# Side-chain replacements in a minibinder against a gammaproteobacterial phosphatase-domain protein

The target was a tyrosine specific protein phosphatases domain-containing protein from Gammaproteobacteria.

Target sequence: MKKPIKCCYWVVPGKVLAGEHPVGVGKLASSENLDALKEAAVTTFIDLTGEPEGLASYASLLDGQAYHRFSITNIATPRSPDITTAILDLIDQQATKEGVVYIHCRGGVGRTGTIIGCWLTRQGFKGANALLQLNKLWLQNPKSAESESPETKQQKDYILSWKENFDESSAIKWVSPSLSFIE

Starting binder sequence: MKEIIDLKDFDDDQAIIYFSFILGNNFGKYLDSETSKEVEELLKLLKKNKDKKLVIEYEPRKRR

Structure prediction before any mutation:
């Protein structure tokens, strides 16, 4: 699927997009990427940055899209597993509806990669397989030429150890889906 | 629930992720296998029909 901005990647085409801060900071700040994300029908923005980082606030520039902030300290992991669970639940809720989620931090590498890795774990990619799958998706982002995602060992270890305490056998029962193809 | 998706928008990894997301842990248990027959058969079917749109009907799943 075509990317709406350069430094992003589709986690689920047409449903979940991850990338860098849509506006940036200082005199380099621009609405060009934010406008492109709106044109790509993004309906929900998940902002992992905090106010002390000094990034341009873009919430007032939104026109009907939802905005949610879940601050994670730069180069760190979420302070509580409840924060991570809330983010993953919001992604699932919005992507299951006819919505498009854009999730980002400052650079789209560390904090964003940490959350997407945990989301992939929720989907069934256990341990190192979640990191492997994340970095396959990460190749869509030209920043992958310079680094892996996420940035730090602490963030990688967070993904590797991510576990959720729910009864998977009762959550969803496989029902043989009806698959058909049309032109 | 009914979805119509354009298969040309998905590579193999994204198709696996999409089906894991929609169908839940029953499909996800095959993701730890390099050569899962169920995943391999699904990917062959999608590749055979890559120029078409997939219509998928399934029961809604609970999310946490």
């Amino acid at each position: 699927m075509k990317k709406p901005i350069k430094c992003c990647y589709w986690v689920v085409p047409g449903k979940v997009l991850a990338g860098e801060h849509p506006v940036g900071v200082g005199k380099l700040a621009s609405s060009e990427n934010l406008d492109a994300l709106k044109e790509a029908a993004v309906t929900t923005f998940i902002d992992l940055t905090g106010e002390p980082e000094g990034l341009a606030s873009y919430a007032s520039l939104l026109d009907g899209q939802a905005y949610h902030r879940f601050s994670i300290t730069n180069i760190a992991t979420p302070r509580s597993p409840d924060i991570t669970t809330a983010i993953l639940d919001l992604i699932d809720q919005q992507a299951t509806k006819e919505g498009v989620v854009y999730i980002h931090c400052r650079g789209g590498v560390g904090r964003t990669g940490t959350i997407i890795g945990c989301w992939l774990t929720r989907q069934g990619f256990k341990g190192a397989n979640a990191l492997l799958q994340l970095n396959k998706l990460w190749l869509q982002n030209p920043k992958s030429a310079e680094s892996e995602s996420p940035e730090t060992k602490q963030q990688k270890d967070y993904i590797l150890s991510w576990k959720e305490n729910f009864d998977e056998s009762s959550a969803i029962k496989w029902v043989s889906p009806s698959l058909s193809f049309i032109e | 629930m009914k979805e119509i998706i354009d298969l040309k928008d998905f590579d193999d990894d994204q198709a696996i992720i999409y089906f894991s997301f929609i169908l839940g842990n029953n499909f996800g248990k095959y993701l730890d296998s390099e050569t899962s027959k169920e995943v391999e058969e699904l990917l062959k079917l999608l590749k055979k029909n890559k120029d078409k749109k997939l219509v998928i009907e399934y029961e809604p799943r609970k999310r946490r």

All structures and binding effects described here were predicted by computation, not measured.

## 1. L42K+V55M

In the L42K+V55M mutant, the binder's predicted hold on the target was weaker than that of the parent, the starting design. Binder L42, in the second helix, had grazed target L179. Binder V55, in the second strand, had paired its backbone with target S180 and packed against I182. The mutant could not be placed reliably on the target. Either a charge near a leucine or the loss of a strand-favoring, β-branched residue may have been responsible.

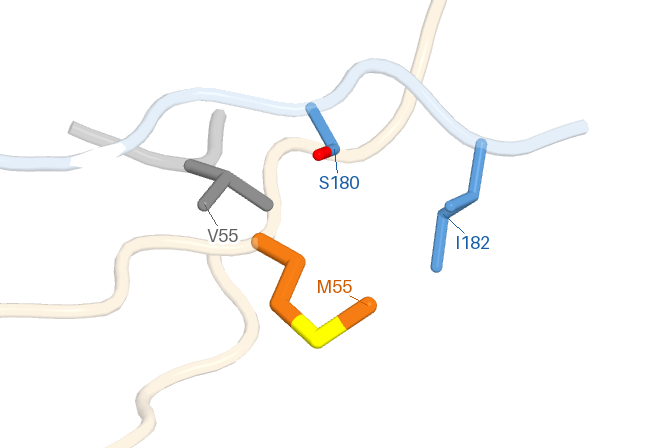
Binder V55M beside target S180 and I182, with the old side chain in gray, the new one in orange and target residues in blue. These views use one predicted model apiece and draw its polar contacts as dashes; only those that persist from model to model count as bonds in the text.

## 2. K53F+E59V

The replacements K53F+E59V brought a decline in predicted binding. Binder K53, in the second strand, had formed a backbone hydrogen bond with target I182, and loop residue E59 had rested against target V175. Both charges gave way to hydrophobic groups, but no dependable complex emerged to show whether these found partners.

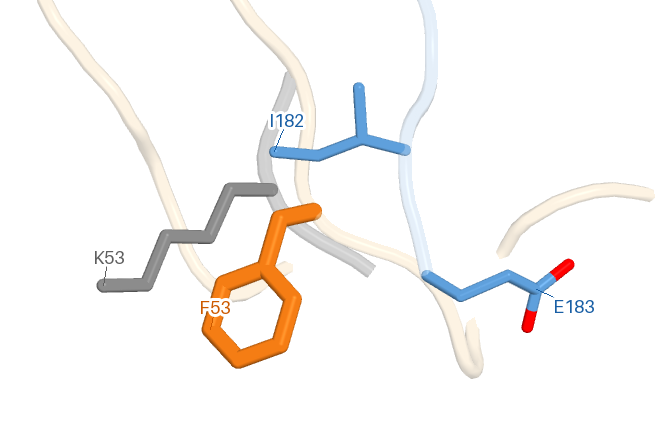
Binder K53F with target I182 and E183.

## 3. N49V

Compared with the parent, N49V was predicted to bind worse. Binder N49, in the second helix, had packed on target F181. Valine might seem a natural partner for an aromatic ring, yet the binding mode became uncertain. Its branched side chain may have suited this helical position poorly.

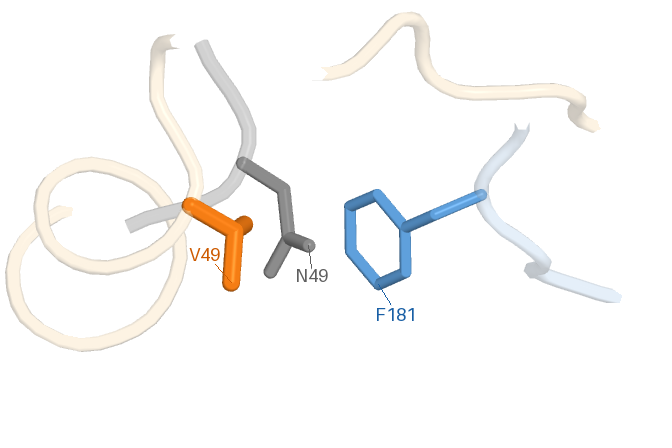
Binder N49V with target F181.

## 4. D9Q+N49D

D9Q+N49D was classed as strongly affinity-reducing in the prediction. Binder loop residue D9 had touched target M1 and shared a backbone hydrogen bond with it, while N49 had lain against target F181. No reliable arrangement was found. Both valine and aspartate at position 49 had now accompanied losses, suggesting a preference for asparagine, although D9Q may have contributed here.

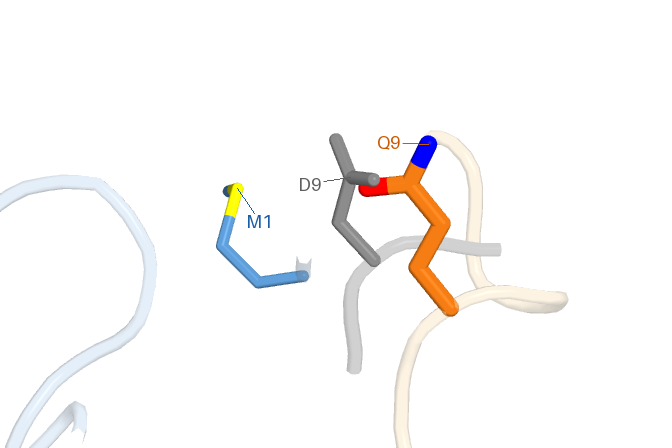
Binder D9Q with target M1.

## 5. N26Y

The computed binding call for N26Y was a loss. Binder N26, in the first helix, had no persistent target contact, so lost contacts did not explain the result. The mutant's placement was uncertain, and one possibility is that the site lacked room for a ring.

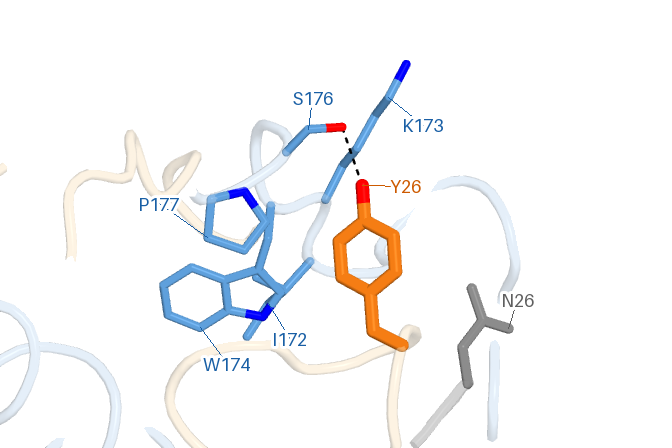
Binder N26Y with target I172, K173, W174, S176 and P177.

## 6. Y18K+F21Y+K53M

There was reason to expect that Y18K+F21Y+K53M weakened binding. In the binder's first helix, Y18 had packed on target K15, and F21 on target D92, A95 and W119. Binder K53 had made a backbone bond to target I182. The model gave no trustworthy complex. A positive charge beside target K15 or a hydroxyl in the tight surroundings of position 21 could have been costly, but the effects were not separated.

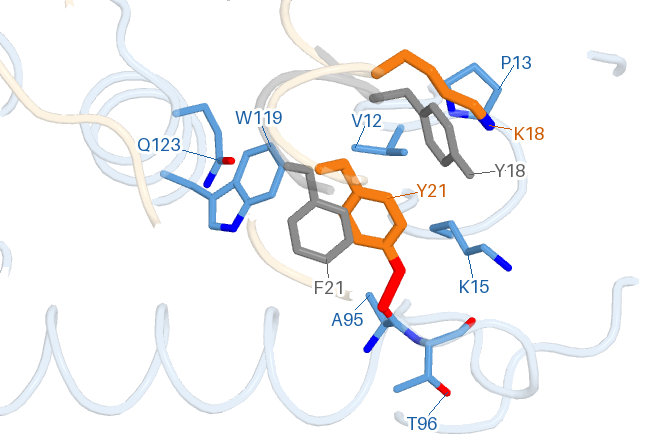
Binder F21Y and Y18K with target V12, P13, K15, A95, T96, W119 and Q123.

## 7. N26F+L31F

In the N26F+L31F mutant, the modelled hold on the target was weaker. Binder loop residue L31 had packed on target F125, whereas N26 had no regular partner. The docking was again unresolved. The result agreed with position 26 disfavoring rings, though the added bulk at 31 could also have mattered.

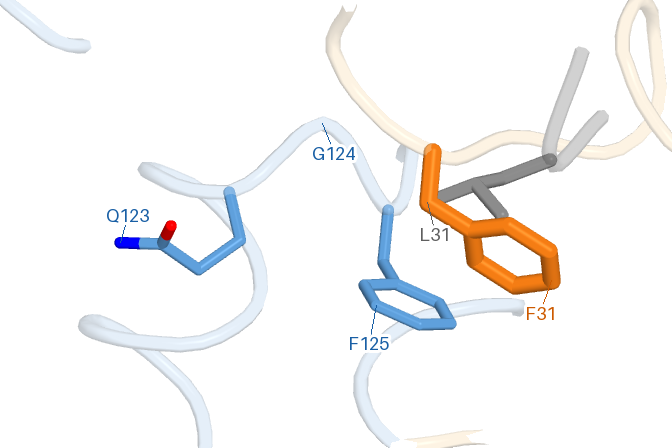
Binder L31F with target Q123, G124 and F125.

## 8. I17V+F27Y+S36L

Introducing I17V+F27Y+S36L improved predicted binding, and this mutant became the parent. In the binder's first helix, the smaller V17 kept isoleucine's contacts with target W119, L120, F125, Q133 and L137, a largely hydrophobic pocket. Positions 27 and 36 had lacked steady partners. Now binder Y27 packed on target W174, and L36, in the second helix, met target G124 and F125.

The binder also shifted. Its I16 reached target F125 and its D13 traded packing on target Q133 for a hydrogen bond involving the backbone, while L7 left target F181. Added hydrophobic contact plausibly helped, but no single replacement could be credited.

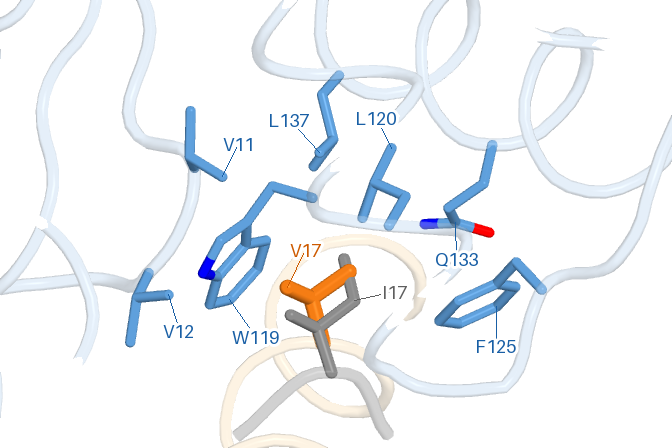
Binder I17V with target V11, V12, W119, L120, F125, Q133 and L137.

## 9. D13E+Y18L

Against the new parent, D13E+Y18L was predicted to bind far worse. Binder D13 had hydrogen-bonded with target Q133 and packed on K136, and binder Y18 had rested on target P13. The mutant had no well-defined placement. Glutamate preserved the charge but lengthened the side chain, and leucine removed a flat ring from beside a proline. Either could have disturbed the seating of the first helix.

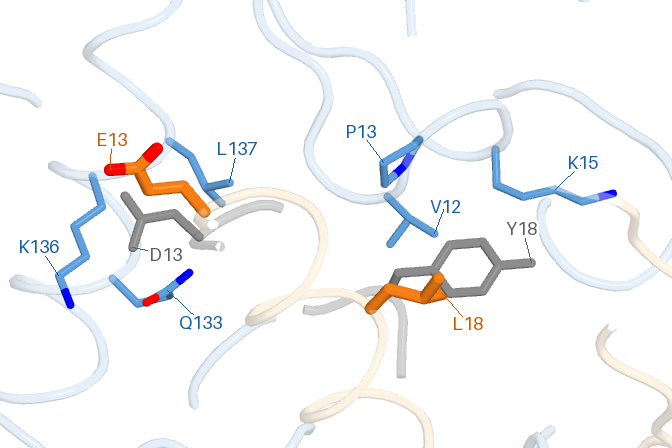
Binder D13E and Y18L with target V12, P13, K15, Q133, K136 and L137.

## 10. F10Y+Y27F+L42E

The prediction marked F10Y+Y27F+L42E as affinity-reducing. Binder loop position 10 still packed on target P13, and F27 kept target W174 while adding V175. Binder L42 had packed on target L179, but E42 only brushed it and W174. Elsewhere, binder L31 lost its backbone bond with target R122 and its contact with Q123, although other leucines gained packing. A carboxylate beside hydrophobic residues was a plausible liability, as was the loosened loop.

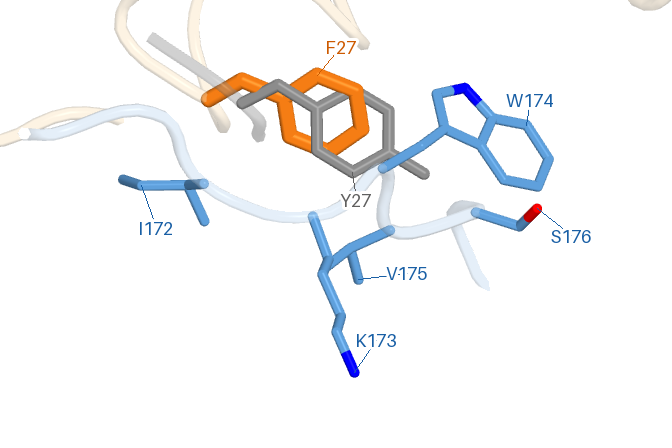
Binder Y27F with target I172, K173, W174, V175 and S176.

## 11. D11S

The computed binding call for D11S was a gain, and the mutant became the parent. Neither aspartate nor serine at this binder loop position touched the target consistently, so contacts offered no explanation. Removing the charge may have acted indirectly, perhaps through the loop's conformation.

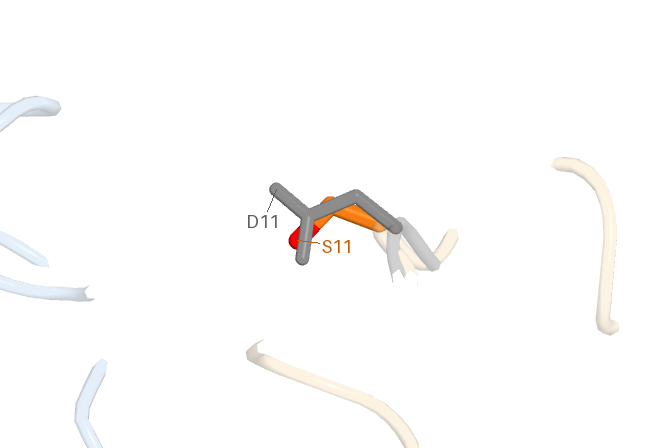
Binder D11S, with no target residue close enough to be drawn.

## 12. V17I+Y27F

V17I+Y27F was expected to make binding much weaker. Binder V17 had packed among target V11, W119, L120, F125 and Q133, and Y27 against target W174. Restoring both starting residues left the complex uncertain, suggesting that L36 and S11 were insufficient to sustain the gains. Since F27 had allowed a defined complex in mutant 10, crowding by isoleucine was a possibility, but the tyrosine hydroxyl could also have mattered.

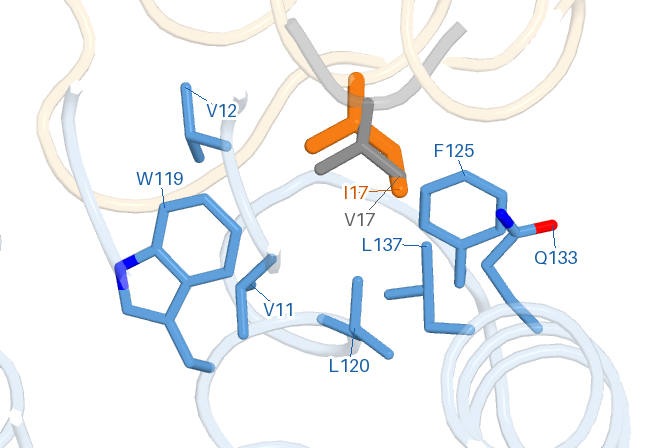
Binder V17I with target V11, V12, W119, L120, F125, Q133 and L137.

## 13. F21I+L31M+L46V

In the F21I+L31M+L46V mutant, the predicted hold was far weaker. Binder F21 had contacted target K15, D92, A95, T96 and W119. Binder L31 had packed on target Q123 and made backbone-mediated bonds with R122 and K126, while L46, in the second helix, lay on target F181. No credible placement remained. All three replacements were hydrophobic, which suggested that size and shape mattered at one or more of these sites.

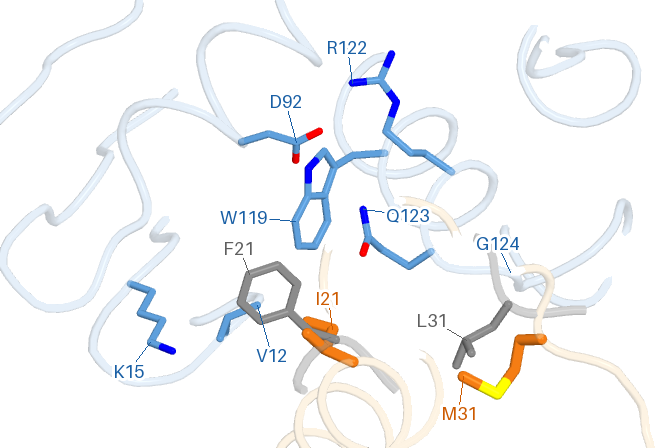
Binder F21I and L31M with target V12, K15, D92, W119, R122, Q123 and G124.

## 14. G24S+N26S

Making G24S+N26S gave a large improvement in predicted binding, and this mutant became the parent. In the first helix, binder G24 had lacked a steady contact, and S24 only grazed target R122 and Q123. Binder N26 had by now acquired a hydrogen bond to the backbone of target V175, which S26 retained.

The main contact gains lay elsewhere: binder F21 reached target Q123, Y27 reached target V175, and R63 formed a salt bridge with target D92. Replacing glycine may have steadied the helix, and a smaller residue at 26 may have eased its fit, consistent with the losses seen with rings there. Neither was tested alone.

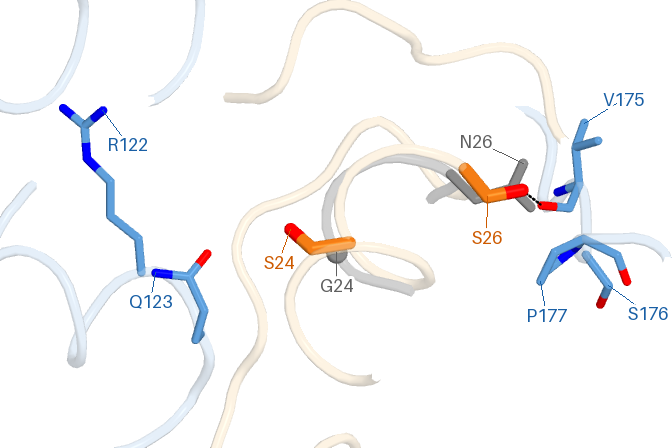
Binder N26S and G24S with target R122, Q123, V175, S176 and P177.

## 15. Q14T+F21Y+R63K

Relative to the parent, Q14T+F21Y+R63K was predicted to bind far worse. In the first helix, binder T14 still touched target P13 but lost glutamine's hydrogen bond to Q140. Binder Y21 kept target K15 and W119 and bonded to the A95 backbone, but gave up packing on A95, T96 and Q123. Binder loop residue R63 had engaged target D92 and Q123, whereas K63 merely touched Q93.

Binder R61 took over the salt bridge to target D92, and binder S26 lost its bond to target V175. The new interactions apparently did not make up for those lost.

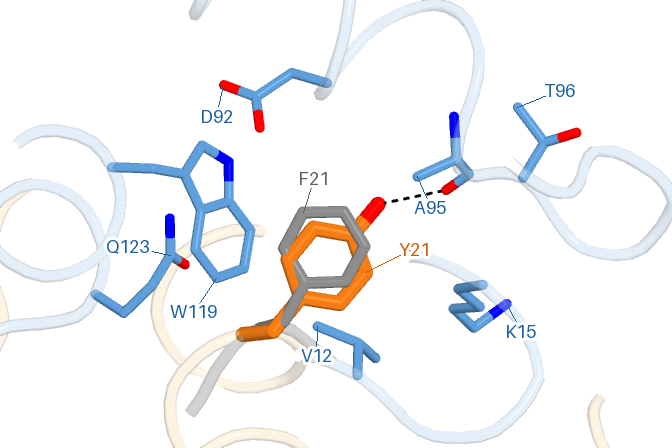
Binder F21Y with target V12, K15, D92, A95, T96, W119 and Q123.

## The resulting design

Mutant 14 was the best overall, carrying D11S+I17V+G24S+N26S+F27Y+S36L. It had a confidently modelled interface and was predicted to bind far better than the starting design.

Final binder sequence: MKEIIDLKDFSDDQAIVYFSFILSNSYGKYLDSETLKEVEELLKLLKKNKDKKLVIEYEPRKRR

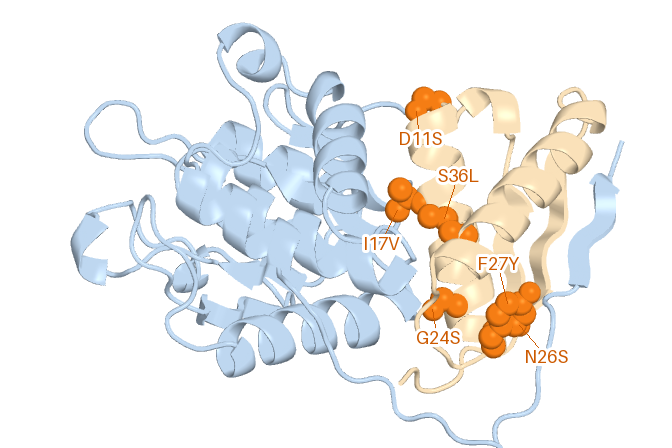
The whole final complex, with the target in pale blue, the binder in pale orange and side chains that differ from the start as orange spheres.

## What the predictions favored

The predictions favored a first helix with compact V17 in the target pocket around W119, L120 and F125, and F21 against target A95, T96 and W119. Binder Y18 covered target P13 and K15, Y27 met target W174, and L36 met target F125. Small serines were favored together at binder positions 24 and 26, and serine was preferred to aspartate at 11.

A second contact region paired the backbone of binder K53, V55 and E57 with the target strand from S178 to I182, while binder L42, L46 and N49 covered target L179 and F181. Polar support came from binder D13, Q14, L31's backbone and R63, engaging target Q133, Q140, R122 and D92, respectively.

Single replacements argued against tyrosine at binder position 26 and valine at 49. Combined replacements suggested, less certainly, avoiding a charge at 42, substitutes for Y18, F21 or L31, shorter side chains at 14 and 63, and a joint return to I17 and F27.